# Side-chain changes in a nanobody against ribosomal protein bS20

The target was bS20, a protein of the small ribosomal subunit from Gammaproteobacteria, and the site was a lysine-rich helical surface.

Target sequence: MANTAQARKRVRQADTRRLRNMSQNSSMRTIIKKFNKMIESNMIKEAKEFFTDVVKKVDTMVTKKLIHLNRASRLKSRLSKKLAAHSSK

Starting nanobody: QVQLVESGGGLVQSGDSLRLSCTASGRISSFGSVGWYRQAPGKRRELVADIIFGDIIDYADSVKGRFTISRDNTKDTVYLQMNSLKPEDTAVYYCNAFSDDKEEMYWGKGTQVTVSS

Predicted complex (target, then binder):
Amino acid sequence: MANTAQARKRVRQADTRRLRNMSQNSSMRTIIKKFNKMIESNMIKEAKEFFTDVVKKVDTMVTKKLIHLNRASRLKSRLSKKLAAHSSK
Amino acid sequence: QVQLVESGGGLVQSGDSLRLSCTASGRISSFGSVGWYRQAPGKRRELVADIIFGDIIDYADSVKGRFTISRDNTKDTVYLQMNSLKPEDTAVYYCNAFSDDKEEMYWGKGTQVTVSS
Repeated sequence: MANTAQARKRVRQADTRRLRNMSQNSSMRTIIKKFNKMIESNMIKEAKEFFTDVVKKVDTMVTKKLIHLNRASRLKSRLSKKLAAHSSK
Repeated sequence: QVQLVESGGGLVQSGDSLRLSCTASGRISSFGSVGWYRQAPGKRRELVADIIFGDIIDYADSVKGRFTISRDNTKDTVYLQMNSLKPEDTAVYYCNAFSDDKEEMYWGKGTQVTVSS
């Protein structure tokens, strides 16, 4: 008979990790959607301030190994360019 | 559709505490983020504190350690506990919610907080 205590521990650990990762990914998507909404609503100065929070969250996701550094760099660059394109006018 | 109503603002002395409340007309748990912004006279509106999906919490550096954001989903209410208040915290405080599904941002009418030295 398999060790049921070890099997239950593994299931609990996997479930906890999965829920935490889903929450972190969802929070990053929410922050990015909010940033994009600020730009879309012509709240450019507010978006500039909020971009600091976006970068902080994206960097945190890298530190937690939830996204790769290259993906984070590309994402930050794309969002920064979007902000700059709307800020110049 | 969604209404956010702030309360708890007022005039206090430096070093005092205040607790702000924001009650939503809809289910607060359905928002991707809920939080607080503030706008001082002659300044731009800035983020104070945000609860982001799954209770991920973010604070502005200027309030970290002094302010605590929380929520009660059964009352559809977000709180901002403000301790060790400074004159620099004087502002209108706005409740904010963001709906991921509708990609819409909602604002309350604001509550005034004035901190005298």

Numbering is sequential along each chain, not by an antibody scheme. Initially, nanobody S33, Y37, D50 and N96 made polar contacts with target K34, while CDR2 lay along target S23 to I31 and CDR3 along T30 to M38. All structures and changes in binding were predicted, not measured. Each trial altered the best design so far, called the parent sequence.

## Trial 1: F98M and D100T

With F98M and D100T in place, predicted binding fell. In the parent sequence, F98 rested against target K33, K34 and K37, and D100 hydrogen-bonded to target T30. The variant could not be placed reliably, so its contacts offered no explanation.

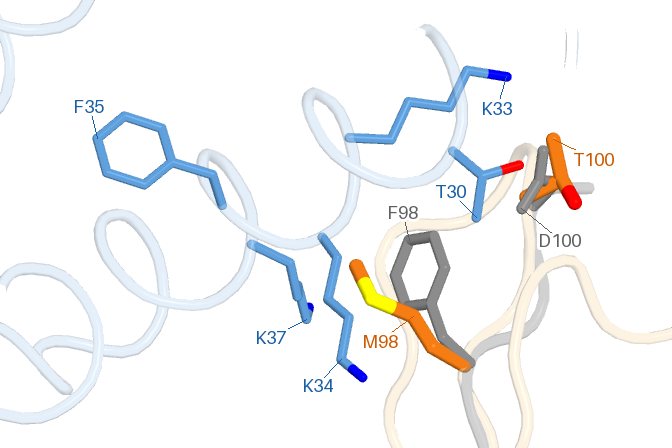
F98M and D100T overlaid on the parent pose, with old side chains gray, new ones orange, and target T30, K33, K34, F35 and K37 blue. In every panel, a dashed line is a polar contact in that particular model; the text follows the consensus of the predictions, so the two can differ.

## Trial 2: F53G and M105L

This trial examined F53G and M105L, which greatly enhanced modelled binding. Position 53 in CDR2 gave up its packing against target S23 and S26. In CDR3, L105 kept methionine's contacts with target K34 and M38 and added K37 and M43. Nanobody R45, I52 and D55 gained contacts with target E46, F50 and Q24, respectively. Removing the ring, fitting the leucine, or both may have improved the seating. Both changes were kept.

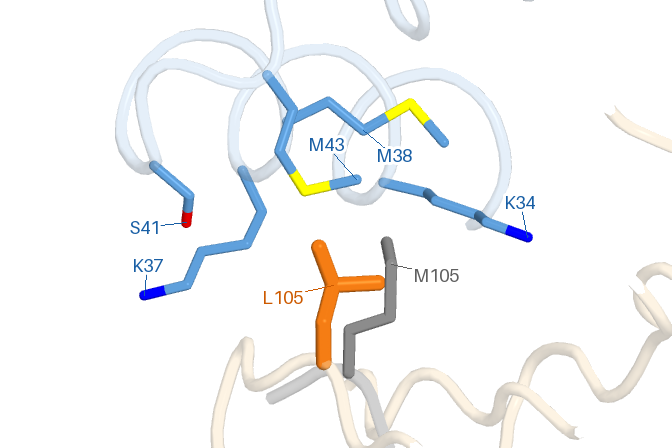
M105L beside target K34, K37, M38, S41 and M43.

## Trial 3: L105S

For L105S, the prediction was much worse binding. Serine retained none of leucine's contacts with target K34, K37, M38 and M43, and the salt bridge from nanobody R45 to target E46 disappeared. A small polar group was probably unable to cover this patch of methionines and lysine hydrocarbon stems.

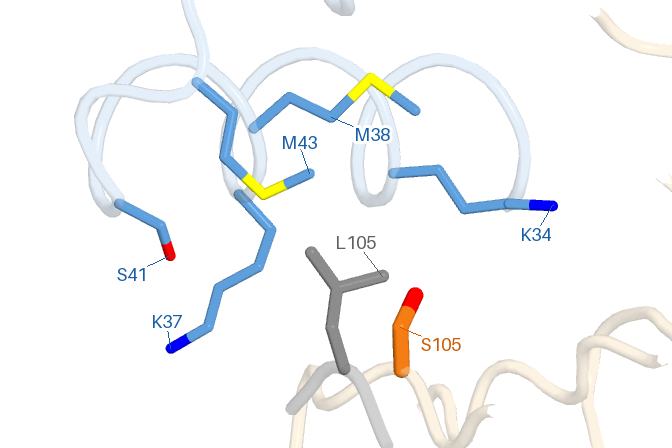
L105S beside target K34, K37, M38, S41 and M43.

## Trial 4: D55N

Computed against the parent sequence, D55N was negative for binding. The CDR2 aspartate had hydrogen-bonded to target Q24 and S27 and formed a salt bridge with K57, whereas asparagine only grazed target S23. Since the two are similar in size, the charge probably mattered in this parent.

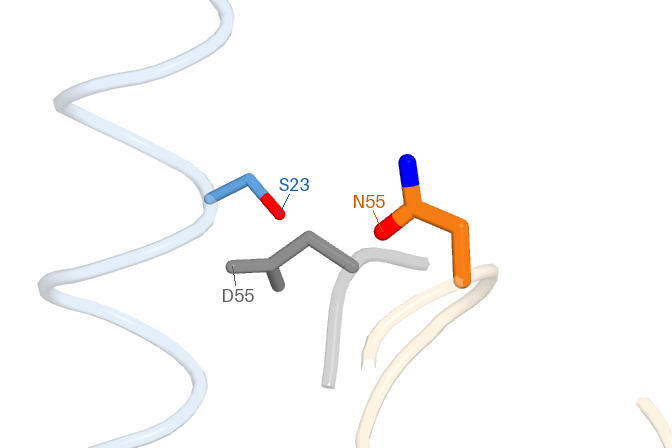
D55N near target S23, with the parent overlaid on the new pose.

## Trial 5: F98Y

With F98Y in place, predicted binding declined. Both rings lay against target K33, K34 and K37. Nanobody D100 gained a salt bridge to target K33, while nanobody R44 lost its packing against target K45. These contacts did not clearly explain the cost of the added hydroxyl.

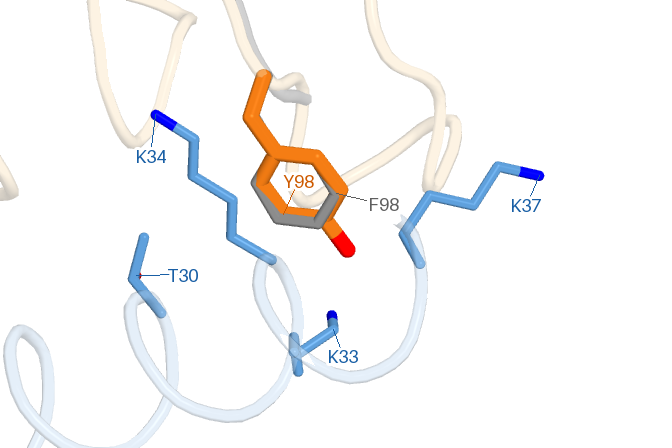
F98Y beside target T30, K33, K34 and K37.

## Trial 6: G54E

G54E was examined next, and it enhanced modelled binding. Glycine had brushed target S23 and S27, and glutamate brushed only S23, so direct contacts did not account for the gain. Added negative charge may have suited the basic target. E54 entered the parent sequence.

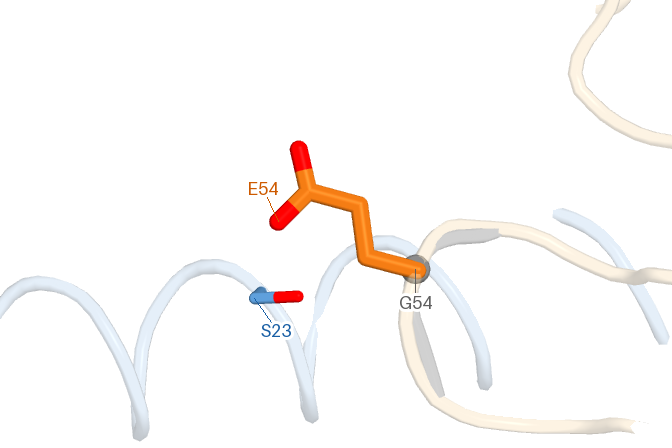
G54E near target S23.

## Trial 7: I56S and F98S

For I56S with F98S, much worse binding was expected. I56 had packed against target S27 and K57, and F98 against target T30, K33, K34 and K37. The serines made only glancing contacts, and the nanobody adopted a different pose. Lost nonpolar surface was a plausible cause, although neither change was isolated.

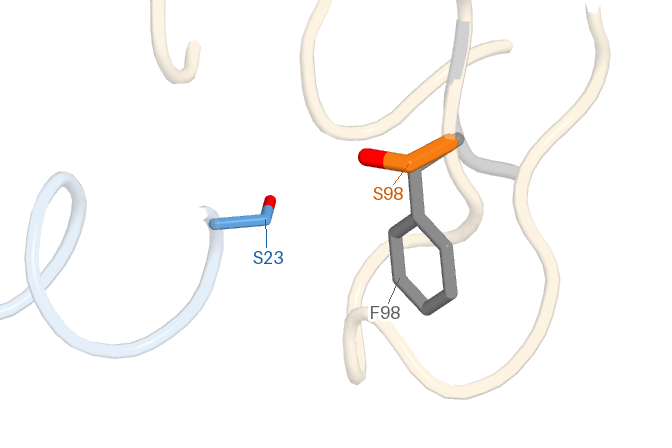
F98S near target S23, with the parent overlaid on the new pose.

## Trial 8: G32E and I56L

The computed outcome of G32E with I56L was strongly negative. Position 32 in CDR1 skimmed target T30 before and after. L56 kept isoleucine's contact with target S27 but lost K57, and nanobody R45 lost its salt bridge to target E46. Either change could have shifted the fit.

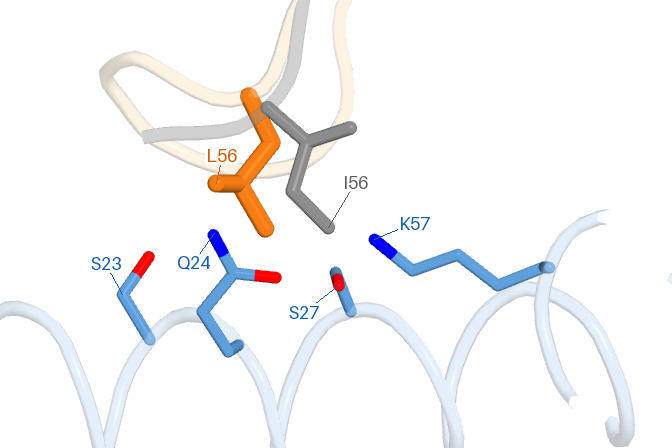
I56L near target S23, Q24, S27 and K57, with the parent overlaid on the new pose.

## Trial 9: S30R

With S30R in place, predicted binding stayed about level. Neither serine nor arginine at this CDR1 position engaged the target consistently, which probably explained the indifference. The change was not retained.

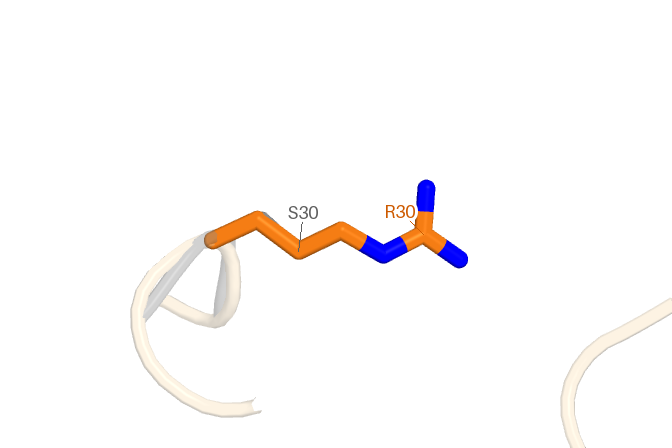
S30R, with no target residue close enough to be drawn.

## Trial 10: I56L and D58I

Here I56L was paired with D58I, and modelled binding improved. D58 had formed a salt bridge with target K56 but sat close to the like charge of target D53. Isoleucine kept the packing against D53, presumably without that repulsion. L56 retained target K57 but not S27. Nanobody L47 reached target F50, and nanobody D55 traded its salt bridge for a hydrogen bond to target S23. Both changes were carried forward, their separate contributions unresolved.

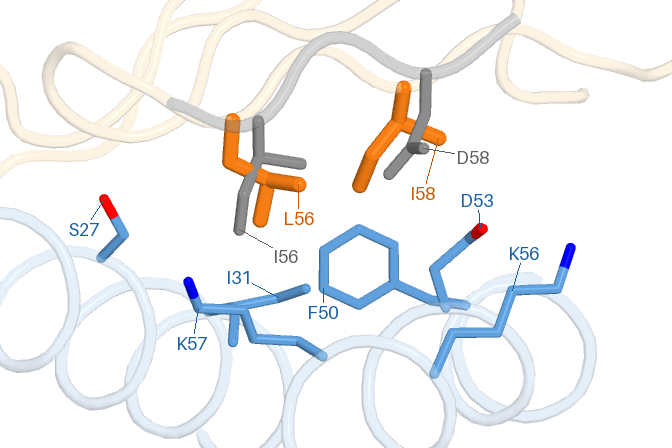
D58I and I56L among target S27, I31, F50, D53, K56 and K57.

## Trial 11: I52W

For I52W, the prediction was far weaker binding. Tryptophan preserved isoleucine's contacts with target S27, T30, I31 and F50 and added K34. However, nanobody R45, L47 and D55 lost their contacts with target E46, F50 and Q24, respectively. The bulky ring may have displaced the surrounding interface.

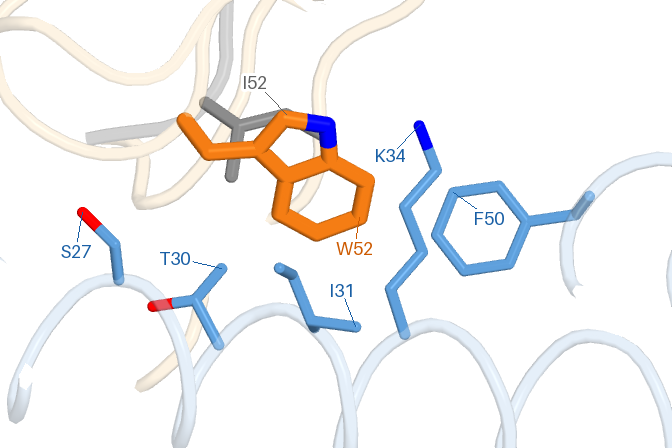
I52W beside target S27, T30, I31, K34 and F50.

## Trial 12: L56F and F98W

Computed against the parent sequence, L56F with F98W was unfavorable. F56 added target I31 to its K57 contact, and W98 covered the same lysines as phenylalanine. Nanobody R45 lost target E46, and nanobody I52 lost target F50, suggesting that one or both larger rings disturbed the fit elsewhere.

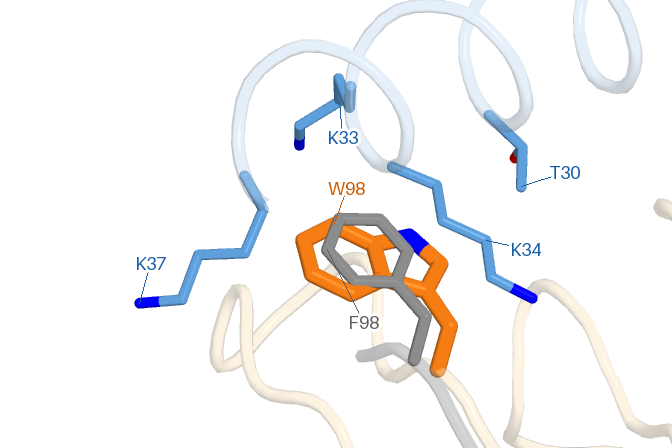
F98W beside target T30, K33, K34 and K37.

## Trial 13: D55Y and N96Q

With D55Y and N96Q in place, predicted binding remained roughly level. Tyrosine replaced aspartate's hydrogen bonds to target S23, Q24 and S27 with packing against S23, while Q96 preserved the hydrogen bond to target K34. Aspartate may have become more replaceable once its salt bridge was gone, or the changes may have offset each other. Neither was kept.

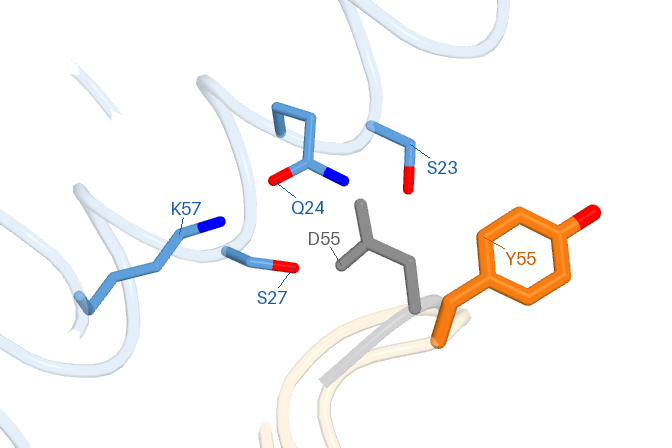
D55Y near target S23, Q24, S27 and K57.

## Trial 14: I52F and I58F

This trial examined I52F and I58F, which greatly diminished modelled binding. F52 added target K34, and F58 left target D53 for I31, V54 and K57. Nanobody L47 lost target F50, and nanobody D55 lost its hydrogen bonds to target S23 and Q24. The resemblance to I52W suggested crowding, though either ring could have contributed.

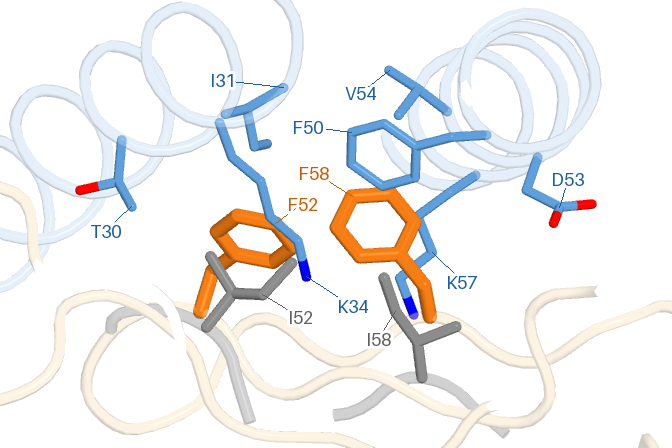
I52F and I58F among target T30, I31, K34, F50, D53, V54 and K57.

## Trial 15: D55H and I58R

For D55H with I58R, weaker binding was expected. Histidine kept hydrogen bonds to target S23 and Q24 but not S27. Arginine still contacted target D53 and added F50, but brought positive charge near target K34. Repulsion there, or the loss of the acidic aspartate, may have been responsible.

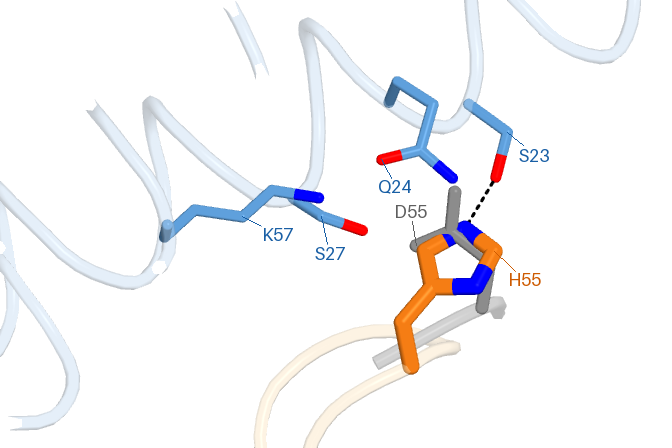
D55H near target S23, Q24, S27 and K57.

## Trial 16: I52F and N96Y

The computed outcome of I52F with N96Y was strongly negative. Both new rings packed against target K34, and Y96 maintained asparagine's hydrogen bond to it, but nanobody S33 lost its own. Position 52 also lost its backbone hydrogen bond to target S27. The space around the lysine was probably overfilled.

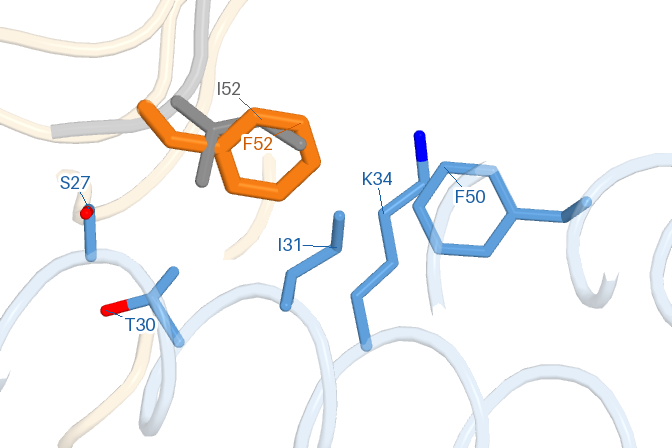
I52F beside target S27, T30, I31, K34 and F50.

## The resulting design and the target's preferences

The best design came from trial 10 and carried F53G, G54E, I56L, D58I and M105L. It was predicted to bind far better than the starting nanobody, with a confidently modelled interface.

Final sequence: QVQLVESGGGLVQSGDSLRLSCTASGRISSFGSVGWYRQAPGKRRELVADIIGEDLIIYADSVKGRFTISRDNTKDTVYLQMNSLKPEDTAVYYCNAFSDDKEELYWGKGTQVTVSS

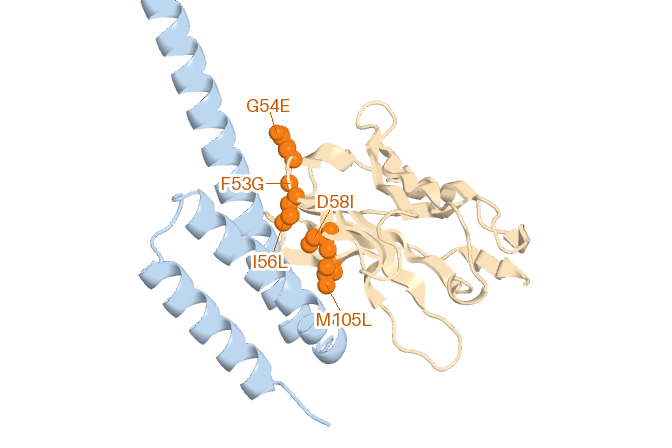
The final complex, with the target pale blue, the nanobody pale orange, and side chains differing from the start as orange spheres.

The predictions favored a binder that met target K34 with compact polar groups, supplied by S33, D50 and N96, and covered the neighboring lysine stems and methionines with F98 and L105. Serine at 105 was very costly, and every variant replacing F98 fared worse, even with tyrosine alone.

In CDR2, they favored medium-sized aliphatic side chains: I52 against target T30, I31 and F50, L56 against target K57, and I58 against target D53. Glutamate was preferred to glycine at 54 and aspartate to asparagine at 55, while G53 was supported only jointly with L105. Framework R45 and L47 extended the interface to target E46 and F50.

The predictions argued against aromatic rings at 52 and, less directly, against a ring or positive charge at 58 and glutamate at 32. Larger side chains often added local contacts while losing others, so a close fit appeared more useful than bulk.